# Fitting a minibinder to a bacterial response regulator

How do you cover a surface that is oily in one place and polar right beside it? Hydrophobic side chains need partners of matching shape, while backbone groups that give up their water need new hydrogen bonds. Our target, a bacterial response regulator transcription factor, poses both problems to a three-helix minibinder of 90 residues.

Target sequence: MANDYGGPDRRRGGPDRRNPEAKTKILLVDDHALFRVGMRNILEREPDFEIVPDAEDSRSAFDMAAEHTPDIVLMDLSLPAPGGIETTQRVKREVPSAGIIVLAVSEDEDQLFDAIKAGAAAFILKDVGPDDLVTIIRRVSAGEYLINDKVFAKPSVAGRVLKEFRELAVYGQEAAPIFAPLSPREVEILDNIAQGMTNKQVAYALSISEQTVKNHMSSILRKLSVNDRTQAVVYAMKQGWIRVPED

Starting binder: MSKREKAIEEGEKFMNKAYRKLRKLAGTGLNVQFVMLLMLAIMILIVLIASTEDEEERERLKKEYERNMALYKKIVKEAEKALKELKKRQ

Predicted starting complex, target first:
């Protein structure tokens, strides 16, 4: 039985702000243990916050986000490889409703652009004061997109965003849609892979070349923002797009 | 409130609404990076149109805004349609 999973559903979202018992669930992601302890101590004093178990790297961040479905993720950009940007992308895919607040050691325009493209809602410096941090968390929890302030505060940022988009728009017109949901063919390929087929076996079953299967797989990995075929299959099974393997 | 300030408010309102929708659609394999840039470009154009005094440049910006908004609406519509079709396969 494939899982039924529909479009946007507000009932999956963050806390009910009219319910005084609803708490904002927060995940801390930073590889510095002392920083996490200090941050946790500050945030736990707020009666409307619930701090879920911390993460110190990309894998644990994904695991904790998947398990606890936090409303807010504080994401240190300086994480060890693959880094905070790629980790943000993975967490957004797994918990789309999560508001990601990126913590950076400096205001680097390249990092700001990368965070914007990864879907972060805020970009702040790690030296932020406790009261300001609490305020930012509450605003993002309420659904605000705070990076707007960064775009308007620096005309060079606005110009760069527009320039980069204009360049991508020209390129995108000359290529197949790069943001389309999985095609029926891509779903079919994943379904066969979930049944245990190799690329060669899928190629034979679908009367296409093994290279064509590999090309589709690369497209699927890119579209789903996952690193390997196992992750793609698990994701698709969770979404109910493909069959769960028997046995 | 100045024209620019009103346009900033309008742009932020668009962006907040669009960002909430993107959060719900991101799990469909949508290219978040491209869509984020498109949404931000629309927001920036709203403000630039209100802030540009040269009529010829303002008209060029308006045409760009209209093309990008149409593209955005098409992407969202196709993403929502695709989710609906995937749900039927379950």
């Amino acid at each position: 039985m494939a899982n039924d999973y529909g479009g946007p559903d507000r009932r999956r979202g963050g806390p009910d702000r009219r319910n005084p018992e609803a708490k904002t669930k927060i995940l801390l992601v930073d590889d510095h243990a002392l920083f996490r302890v200090g941050m946790r101590n500050i945030l736990e004093r707020e009666p409307d916050f619930e701090i879920v178990p911390d993460a110190e790297d990309s894998r644990s961040a994904f695991d904790m986000a998947a398990e606890h479905t936090p409303d807010i993720v504080l994401m240190d950009l300086s994480l060890p490889a693959p880094g905070g940007i790629e980790t943000t992308q993975r967490v957004k895919r797994e918990v789309p409703s999560a508001g990601i607040i990126v913590l950076a050691v400096s205001e680097d325009e390249d990092q700001l652009f990368d965070a914007i493209k990864a879907g972060a809602a805020a970009f702040i410096l790690k030296d932020v004061g406790p009261d300001d941090l609490v305020t930012i968390i509450r605003r993002v929890s309420a659904g605000e997109y705070l990076i707007n302030d960064k775009v308007f505060a620096k005309p060079s940022v606005a110009g760069r965003v527009l320039k980069e988009f204009r360049e991508l728009a020209v390129y995108g017109q000359e290529a197949a849609p790069i943001f389309a949901p999985l095609s029926p063919r891509e779903v079919e390929i994943l379904d066969n892979i979930a049944q245990g087929m190799t690329n060669k076996q899928v190629a034979y079953a679908l009367s296409i070349s093994e290279q064509t299967v590999k090309n589709h797989m690369s497209s699927i990995l890119r579209k789903l923002s996952v690193n390997d075929r196992t992750q793609a299959v698990v994701y698709a099974m969770k979404q109910g797009w493909i069959r769960v393997p028997e046995d | 409130m100045s024209k620019r300030e009103k346009a900033i408010e309008e742009g932020e309102k668009f962006m907040n609404k669009a960002y909430r929708k993107l959060r719900k659609l991101a799990g469909t394999g949508l290219n978040v990076q491209f869509v984020m840039l498109l949404m931000l470009a629309i927001m920036i154009l709203i403000v630039l149109i209100a802030s540009t005094e040269d009529e010829e440049e303002r008209e060029r910006l308006k045409k760009e805004y209209e093309r990008n908004m149409a593209l955005y609406k098409k992407i969202v519509k196709e993403a929502e349609k695709a989710l609906k079709e995937l749900k039927k396969r379950q």

Every structure and binding outcome here is computed, with nothing measured at the bench. Each mutant is built on the working design, the best so far, and ranked against it. Swaps are always in the binder.

## 1. Leu86 to Ala and Arg89 to Ile

Q: Do Leu86 to Ala and Arg89 to Ile cost us any binding?

A: No cost; predicted binding holds. In helix 3, position 86 trades a graze of target Val187 for packing against Pro184, while position 89, previously without a steady partner, just reaches target His216. These contacts seem peripheral, and we keep the starting design.

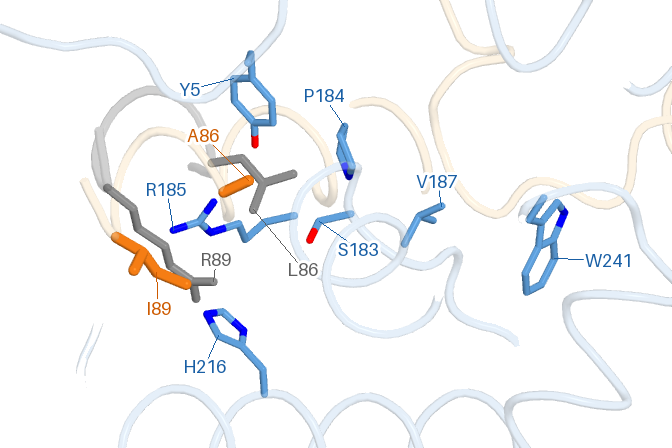
Leu86 to Ala and Arg89 to Ile, with old side chains gray, new ones orange, and target residues, including Pro184, Val187 and His216, blue. The close-ups each come from a single predicted structure, whose polar contacts are dashed; the description keeps to bonds found in a majority of the models.

## 2. Gly27 to Leu and Ala82 to Arg

Q: Say we swap Gly27 to Leu and Ala82 to Arg. Gain, loss, or no real change?

A: A predicted gain, and this becomes the working design. Leu27 has no lasting target contact, and position 82 moves from target Pro181 to Phe179. The binder shifts, so that its Arg23 escapes the like charge of target Lys92 and hydrogen-bonds to the backbone of target Asp71, while its Tyr19 loses a bond to target Gly119. The new seating may explain the gain, but we cannot credit either swap alone.

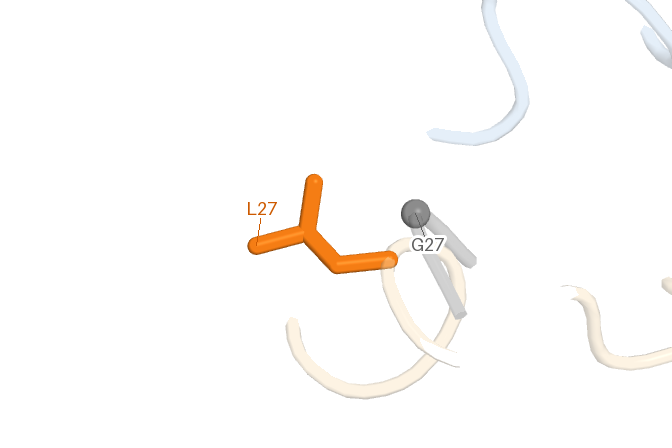
Gly27 to Leu, with the old binder laid onto the new pose and no target residue near enough to draw.

## 3. Met36 to Gln

Q: How does Met36 to Gln compare with the working design?

A: It probably outperforms it, and we carry it forward. In helix 2, methionine lies against target Gly119 and Tyr145. Glutamine gives up Tyr145 but hydrogen-bonds to the Gly119 backbone. An amide of similar reach plausibly satisfies a polar group that methionine only covers.

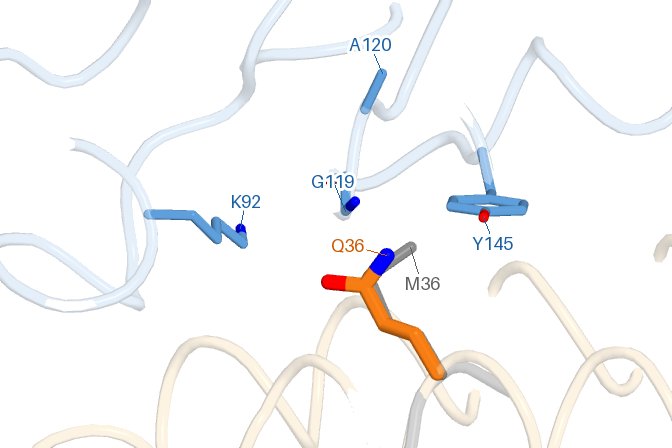
Met36 to Gln beside target Lys92, Gly119, Ala120 and Tyr145.

## 4. Leu40 to Phe and Gln90 to Ile

Q: Are Leu40 to Phe and Gln90 to Ile positive, negative, or null for affinity?

A: Negative, the prediction says. Phe40 keeps leucine's contacts with target Tyr145 and Val161 and adds Ile116, while terminal position 90 only skims the target either way. Binder Arg23 loses hydrogen bonds to target Asp71 and Val140, so the bulkier ring may be unseating helix 1, though the swaps are not separated.

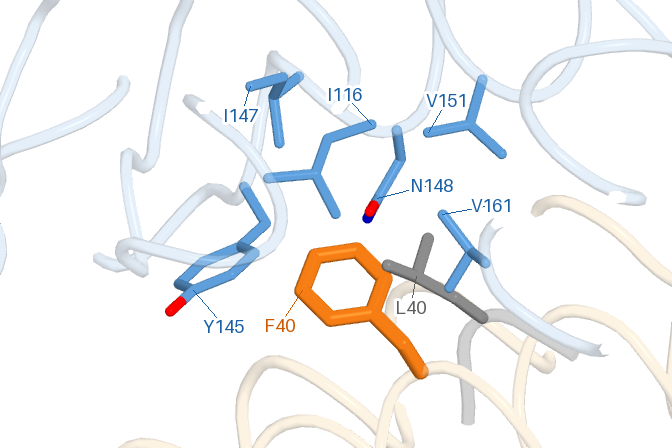
Leu40 to Phe among target Ile116, Tyr145 and Val161.

## 5. Arg82 to Lys and Arg89 to Lys

Q: Before Arg82 to Lys and Arg89 to Lys go on an order sheet, do they hurt binding?

A: No, they are predicted to be essentially neutral. Lys82 still rests on target Phe179. Lys89 keeps a hydrogen bond to target Ser225 but drops those to the backbone of Arg222 and Lys223, which therefore look dispensable. The arginines stay.

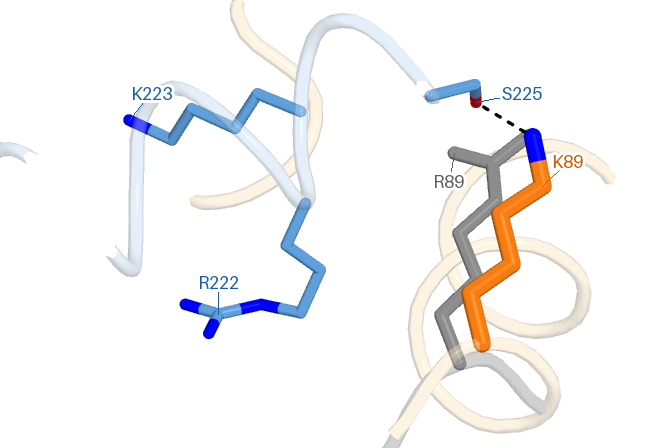
Arg89 to Lys near target Arg222, Lys223 and Ser225.

## 6. Leu30 to Phe

Q: Does Leu30 to Phe leave binding intact?

A: No, it impairs modelled binding. Both side chains reach target Phe179 from the loop after helix 1, but with phenylalanine the binder shifts, and its Arg23 loses a hydrogen bond to target Ser141. New contacts form too, yet the rigid ring seems to force a poorer overall fit.

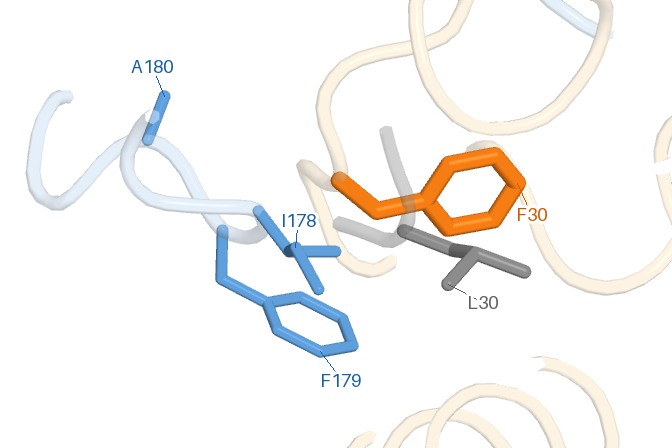
Leu30 to Phe beside target Ile178, Phe179 and Ala180.

## 7. Asn16 to Ser and Leu38 to Val

Q: Is there a price for Asn16 to Ser and Leu38 to Val?

A: Yes, predicted binding falls. Asn16 in helix 1 hydrogen-bonds to the backbone of target Tyr145, and the shorter serine does not. Val38 still meets target Phe165, as leucine does. The missing bond is the visible suspect, although valine, a poorer helix former, may contribute.

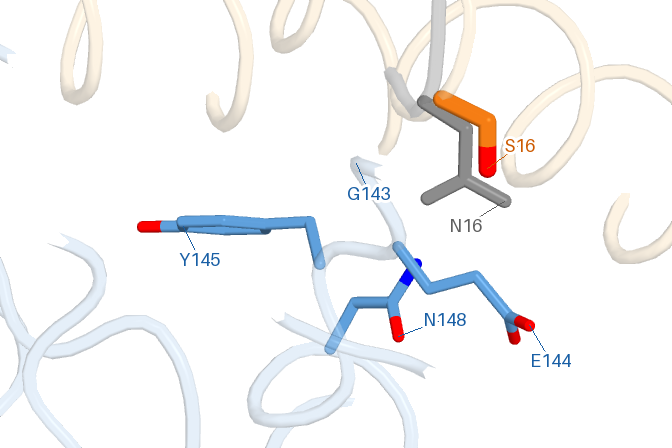
Asn16 to Ser near target Gly143, Glu144 and Tyr145.

## 8. Ile8 to Lys and Arg60 to Glu

Q: Suppose we swap Ile8 to Lys and Arg60 to Glu. Gain, loss, or neither?

A: No real change is predicted, so neither is kept. Lys8 lies against target Phe152 as isoleucine does, presumably using its hydrocarbon stem. Position 60 has no steady target partner with either charge.

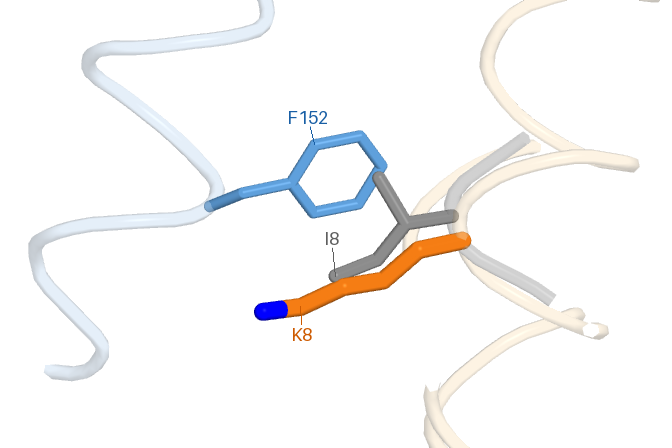
Ile8 to Lys beside target Phe152.

## 9. Leu38 to Tyr and Ala41 to Met

Q: How does a mutant with Leu38 to Tyr and Ala41 to Met measure up?

A: It probably underperforms the working design. Both helix 2 positions still touch target Phe165, and Met41 also reaches Leu162. However, binder Ile8, Met15 and Arg23 each lose a contact, which suggests that the combined bulk displaces helix 1.

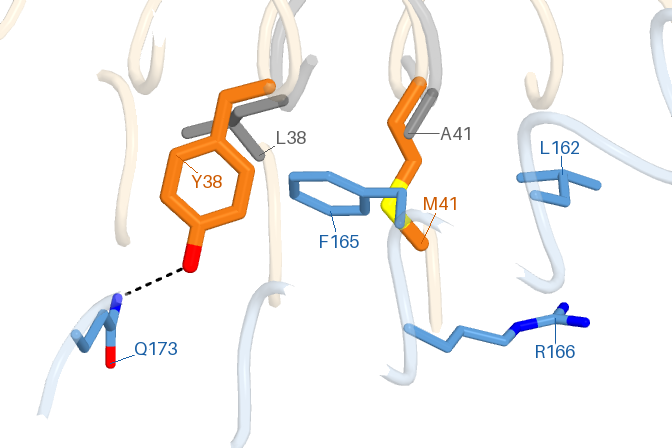
Leu38 to Tyr and Ala41 to Met near target Leu162, Phe165 and Arg166.

## 10. Leu27 to Val and Met39 to Ala

Q: Would you rate Leu27 to Val with Met39 to Ala positive, negative, or null for affinity?

A: Positive, by prediction, and both swaps enter the working design. Neither position holds a steady target contact before or after, and some packing elsewhere disappears. The contacts do not explain this result.

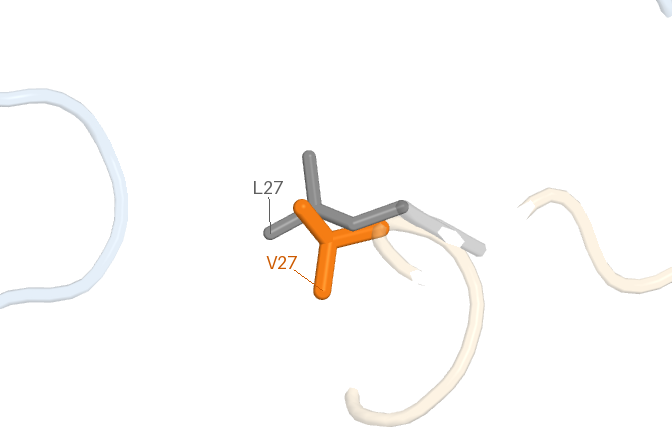
Leu27 to Val, with no target residue close enough to show.

## 11. Ala26 to Phe and Leu37 to Tyr

Q: If we order Ala26 to Phe with Leu37 to Tyr, should we expect binding to suffer?

A: Yes, predicted binding suffers badly. Phe26 keeps alanine's partners, target Pro96 and Ser97. Leu37 touches target Phe165, and tyrosine extends to Val161 and Glu164 as well, while binder Arg23 loses its bond to target Asp71. Either ring may crowd a space that is already filled.

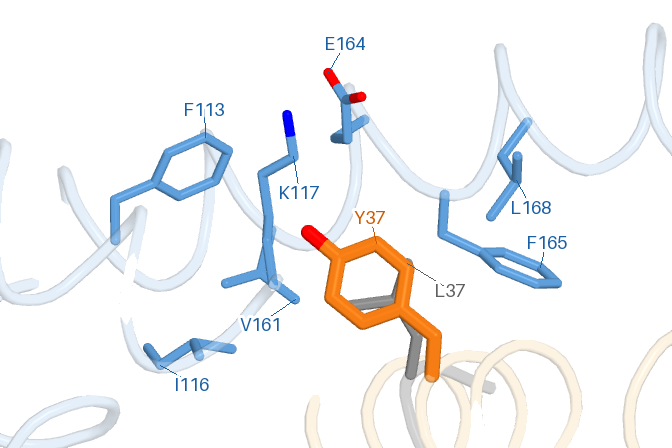
Leu37 to Tyr among target Val161, Glu164 and Phe165.

## 12. Glu12 to Ala and Gln90 to Met

Q: Does binding survive Glu12 to Ala and Gln90 to Met?

A: Yes, computed binding is essentially untouched. Alanine removes a negative charge near target Asp149 but also loosens the packing against Phe152, so the effects may cancel. Met90 merely brushes target Arg222. The working design stands.

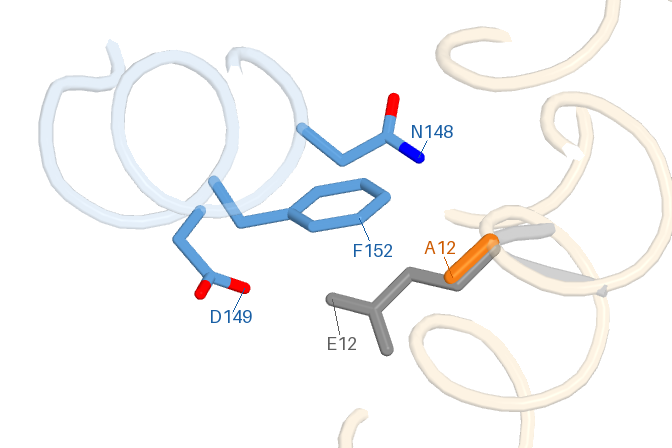
Glu12 to Ala near target Asn148, Asp149 and Phe152.

## 13. Asn16 to His and Gln33 to Arg

Q: Do Asn16 to His and Gln33 to Arg cost us anything?

A: No, binding is expected to hold, though neither swap is adopted. Histidine preserves the hydrogen bond to the backbone of target Tyr145. Position 33 moves its own bond from the backbone of target Ala118 to that of Lys117. Both replacements appear to do the old job.

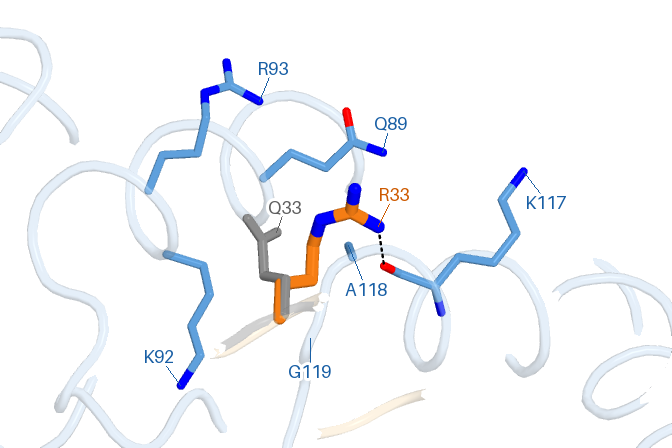
Gln33 to Arg beside target Lys92, Lys117 and Ala118.

## 14. Leu61 to Ser and Ala79 to Ile

Q: Say we build in Leu61 to Ser and Ala79 to Ile. Gain, loss, or no real change?

A: A large predicted loss. Position 61 gives up only a faint contact with target Arg166, and position 79 still meets target Phe179. Elsewhere, binder Gln36 loses its bond to target Gly119. These helix 3 swaps may disturb the binder's own packing, since their direct contacts explain little.

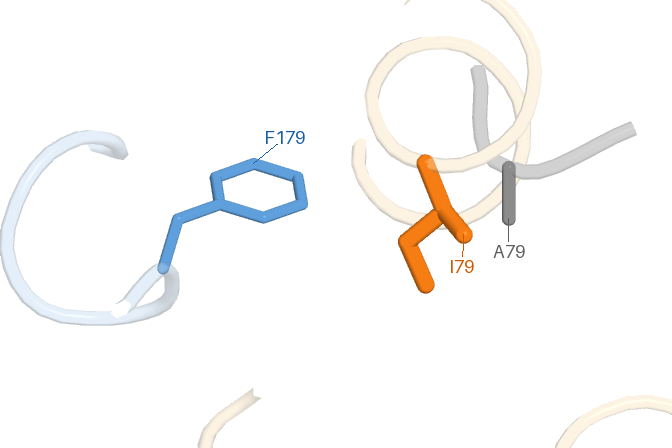
Ala79 to Ile beside target Phe179.

## 15. Gly29 to Ile

Q: How does Gly29 to Ile fare against the working design?

A: It probably falls short. Gly29 pairs backbone to backbone with target Ala180. Isoleucine loses that bond and only grazes the target, although binder Leu30 picks up a backbone bond to target Ile178. The loop may need a conformation that comes easily to glycine and strains a branched residue.

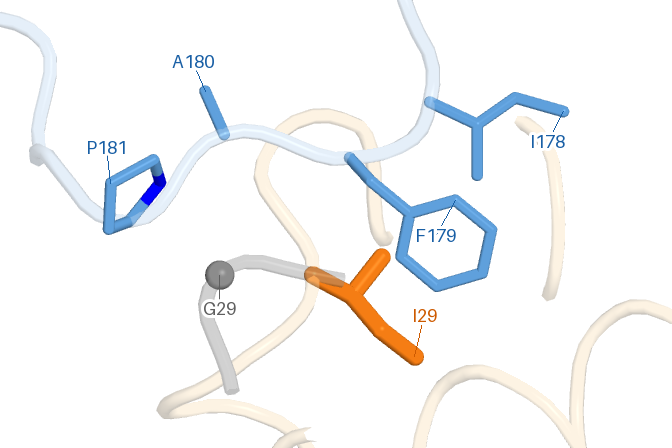
Gly29 to Ile along target Ile178, Phe179, Ala180 and Pro181.

## 16. Val32 to Leu

Q: Is Val32 to Leu positive, negative, or null for predicted affinity?

A: Negative, most likely. Both residues meet target Pro96 from the start of helix 2, but binder Arg23 loses its bond to target Asp71, and binder Ala26 leaves target Ser97. One extra carbon may be enough to push these neighbours away.

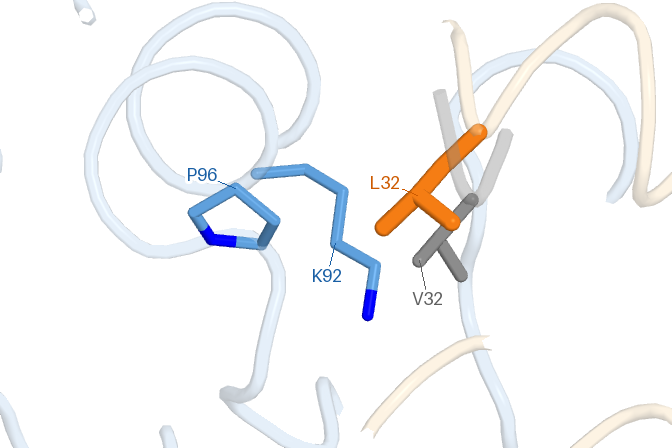
Val32 to Leu near target Lys92 and Pro96.

## 17. Arg20 to Asp and Leu40 to Arg

Q: Before we order Arg20 to Asp with Leu40 to Arg, does the pair hurt binding?

A: Yes, modelled binding drops sharply. Asp20 loses arginine's contact with target Gly143. Arg40 abandons target Tyr145 and Val161 for a hydrogen bond to the Ile116 backbone, and the binder shifts. Placing a charge among hydrophobic residues is a likely cost, though either swap could contribute.

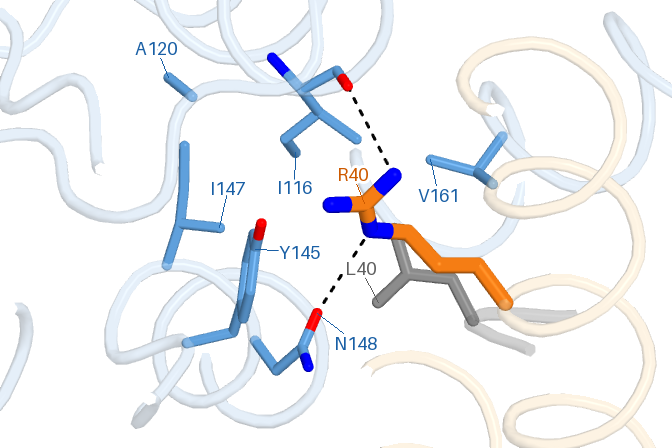
Leu40 to Arg among target Ile116, Tyr145 and Val161.

## 18. Ile8 to Ser

Q: Does Ile8 to Ser leave binding intact?

A: Yes, predicted binding is about the same, and Ile8 stays. Serine touches target Phe152, as isoleucine and lysine do, so this position seems to care little about size or polarity.

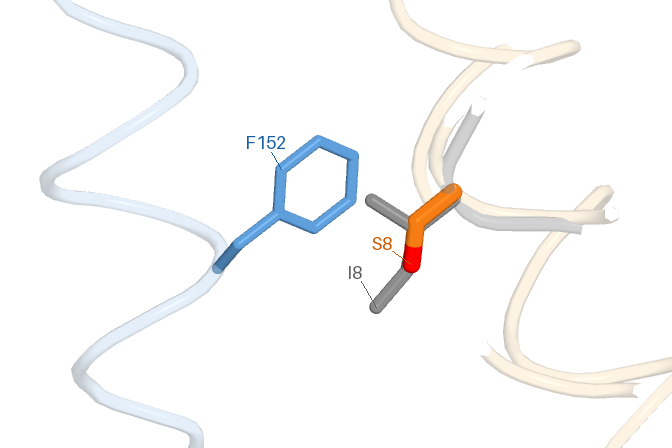
Ile8 to Ser beside target Phe152.

## What this target wants from a binder

The best design overall is mutant 10, predicted to bind far better than the start. It carries Gly27 to Val (by way of Leu), Met36 to Gln, Met39 to Ala and Ala82 to Arg.

Final binder: MSKREKAIEEGEKFMNKAYRKLRKLAVTGLNVQFVQLLALAIMILIVLIASTEDEEERERLKKEYERNMALYKKIVKEAEKRLKELKKRQ

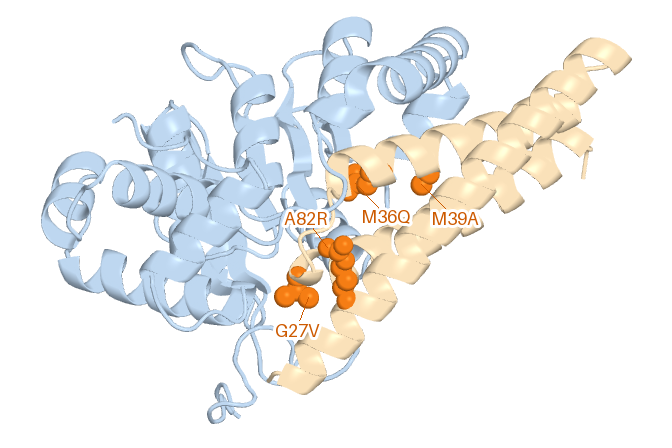
The whole final complex, with the target pale blue, the binder pale orange, and side chains that differ from the start as orange spheres.

The predictions favor an aliphatic face on binder helix 2. Leu37, Leu38 and a small Ala41 surround target Phe165, joined by the binder's aromatic Phe34, while its Leu40 and Ile44 cover target Val161.

Around that patch, they favor polar side chains that reach the target's backbone: binder Gln36 to target Gly119, Asn or His at binder position 16 to target Tyr145, and binder Arg23 to target Asp71, Ser97 and Val140. Only Gln36 is isolated as a gain. Along the target's Ile178 to Ala180 loop, they favor binder Gly29 and Leu30, with Ala79 and either Arg or Lys at 82 alongside. Binder positions 8 and 89 appear tolerant.

The predictions argue against enlarging binder positions 29, 30 and 32. With less certainty, because the swaps come in pairs, they also disfavor extra bulk at 26, 37, 38, 40, 41 and 79, Arg at 40, Asp at 20, Val at 38, and Ser at 16 or 61. Several larger side chains add contacts in mutants that still rank lower, so the favored binder fills the hydrophobic patch without crowding it and keeps the surrounding hydrogen bonds within reach.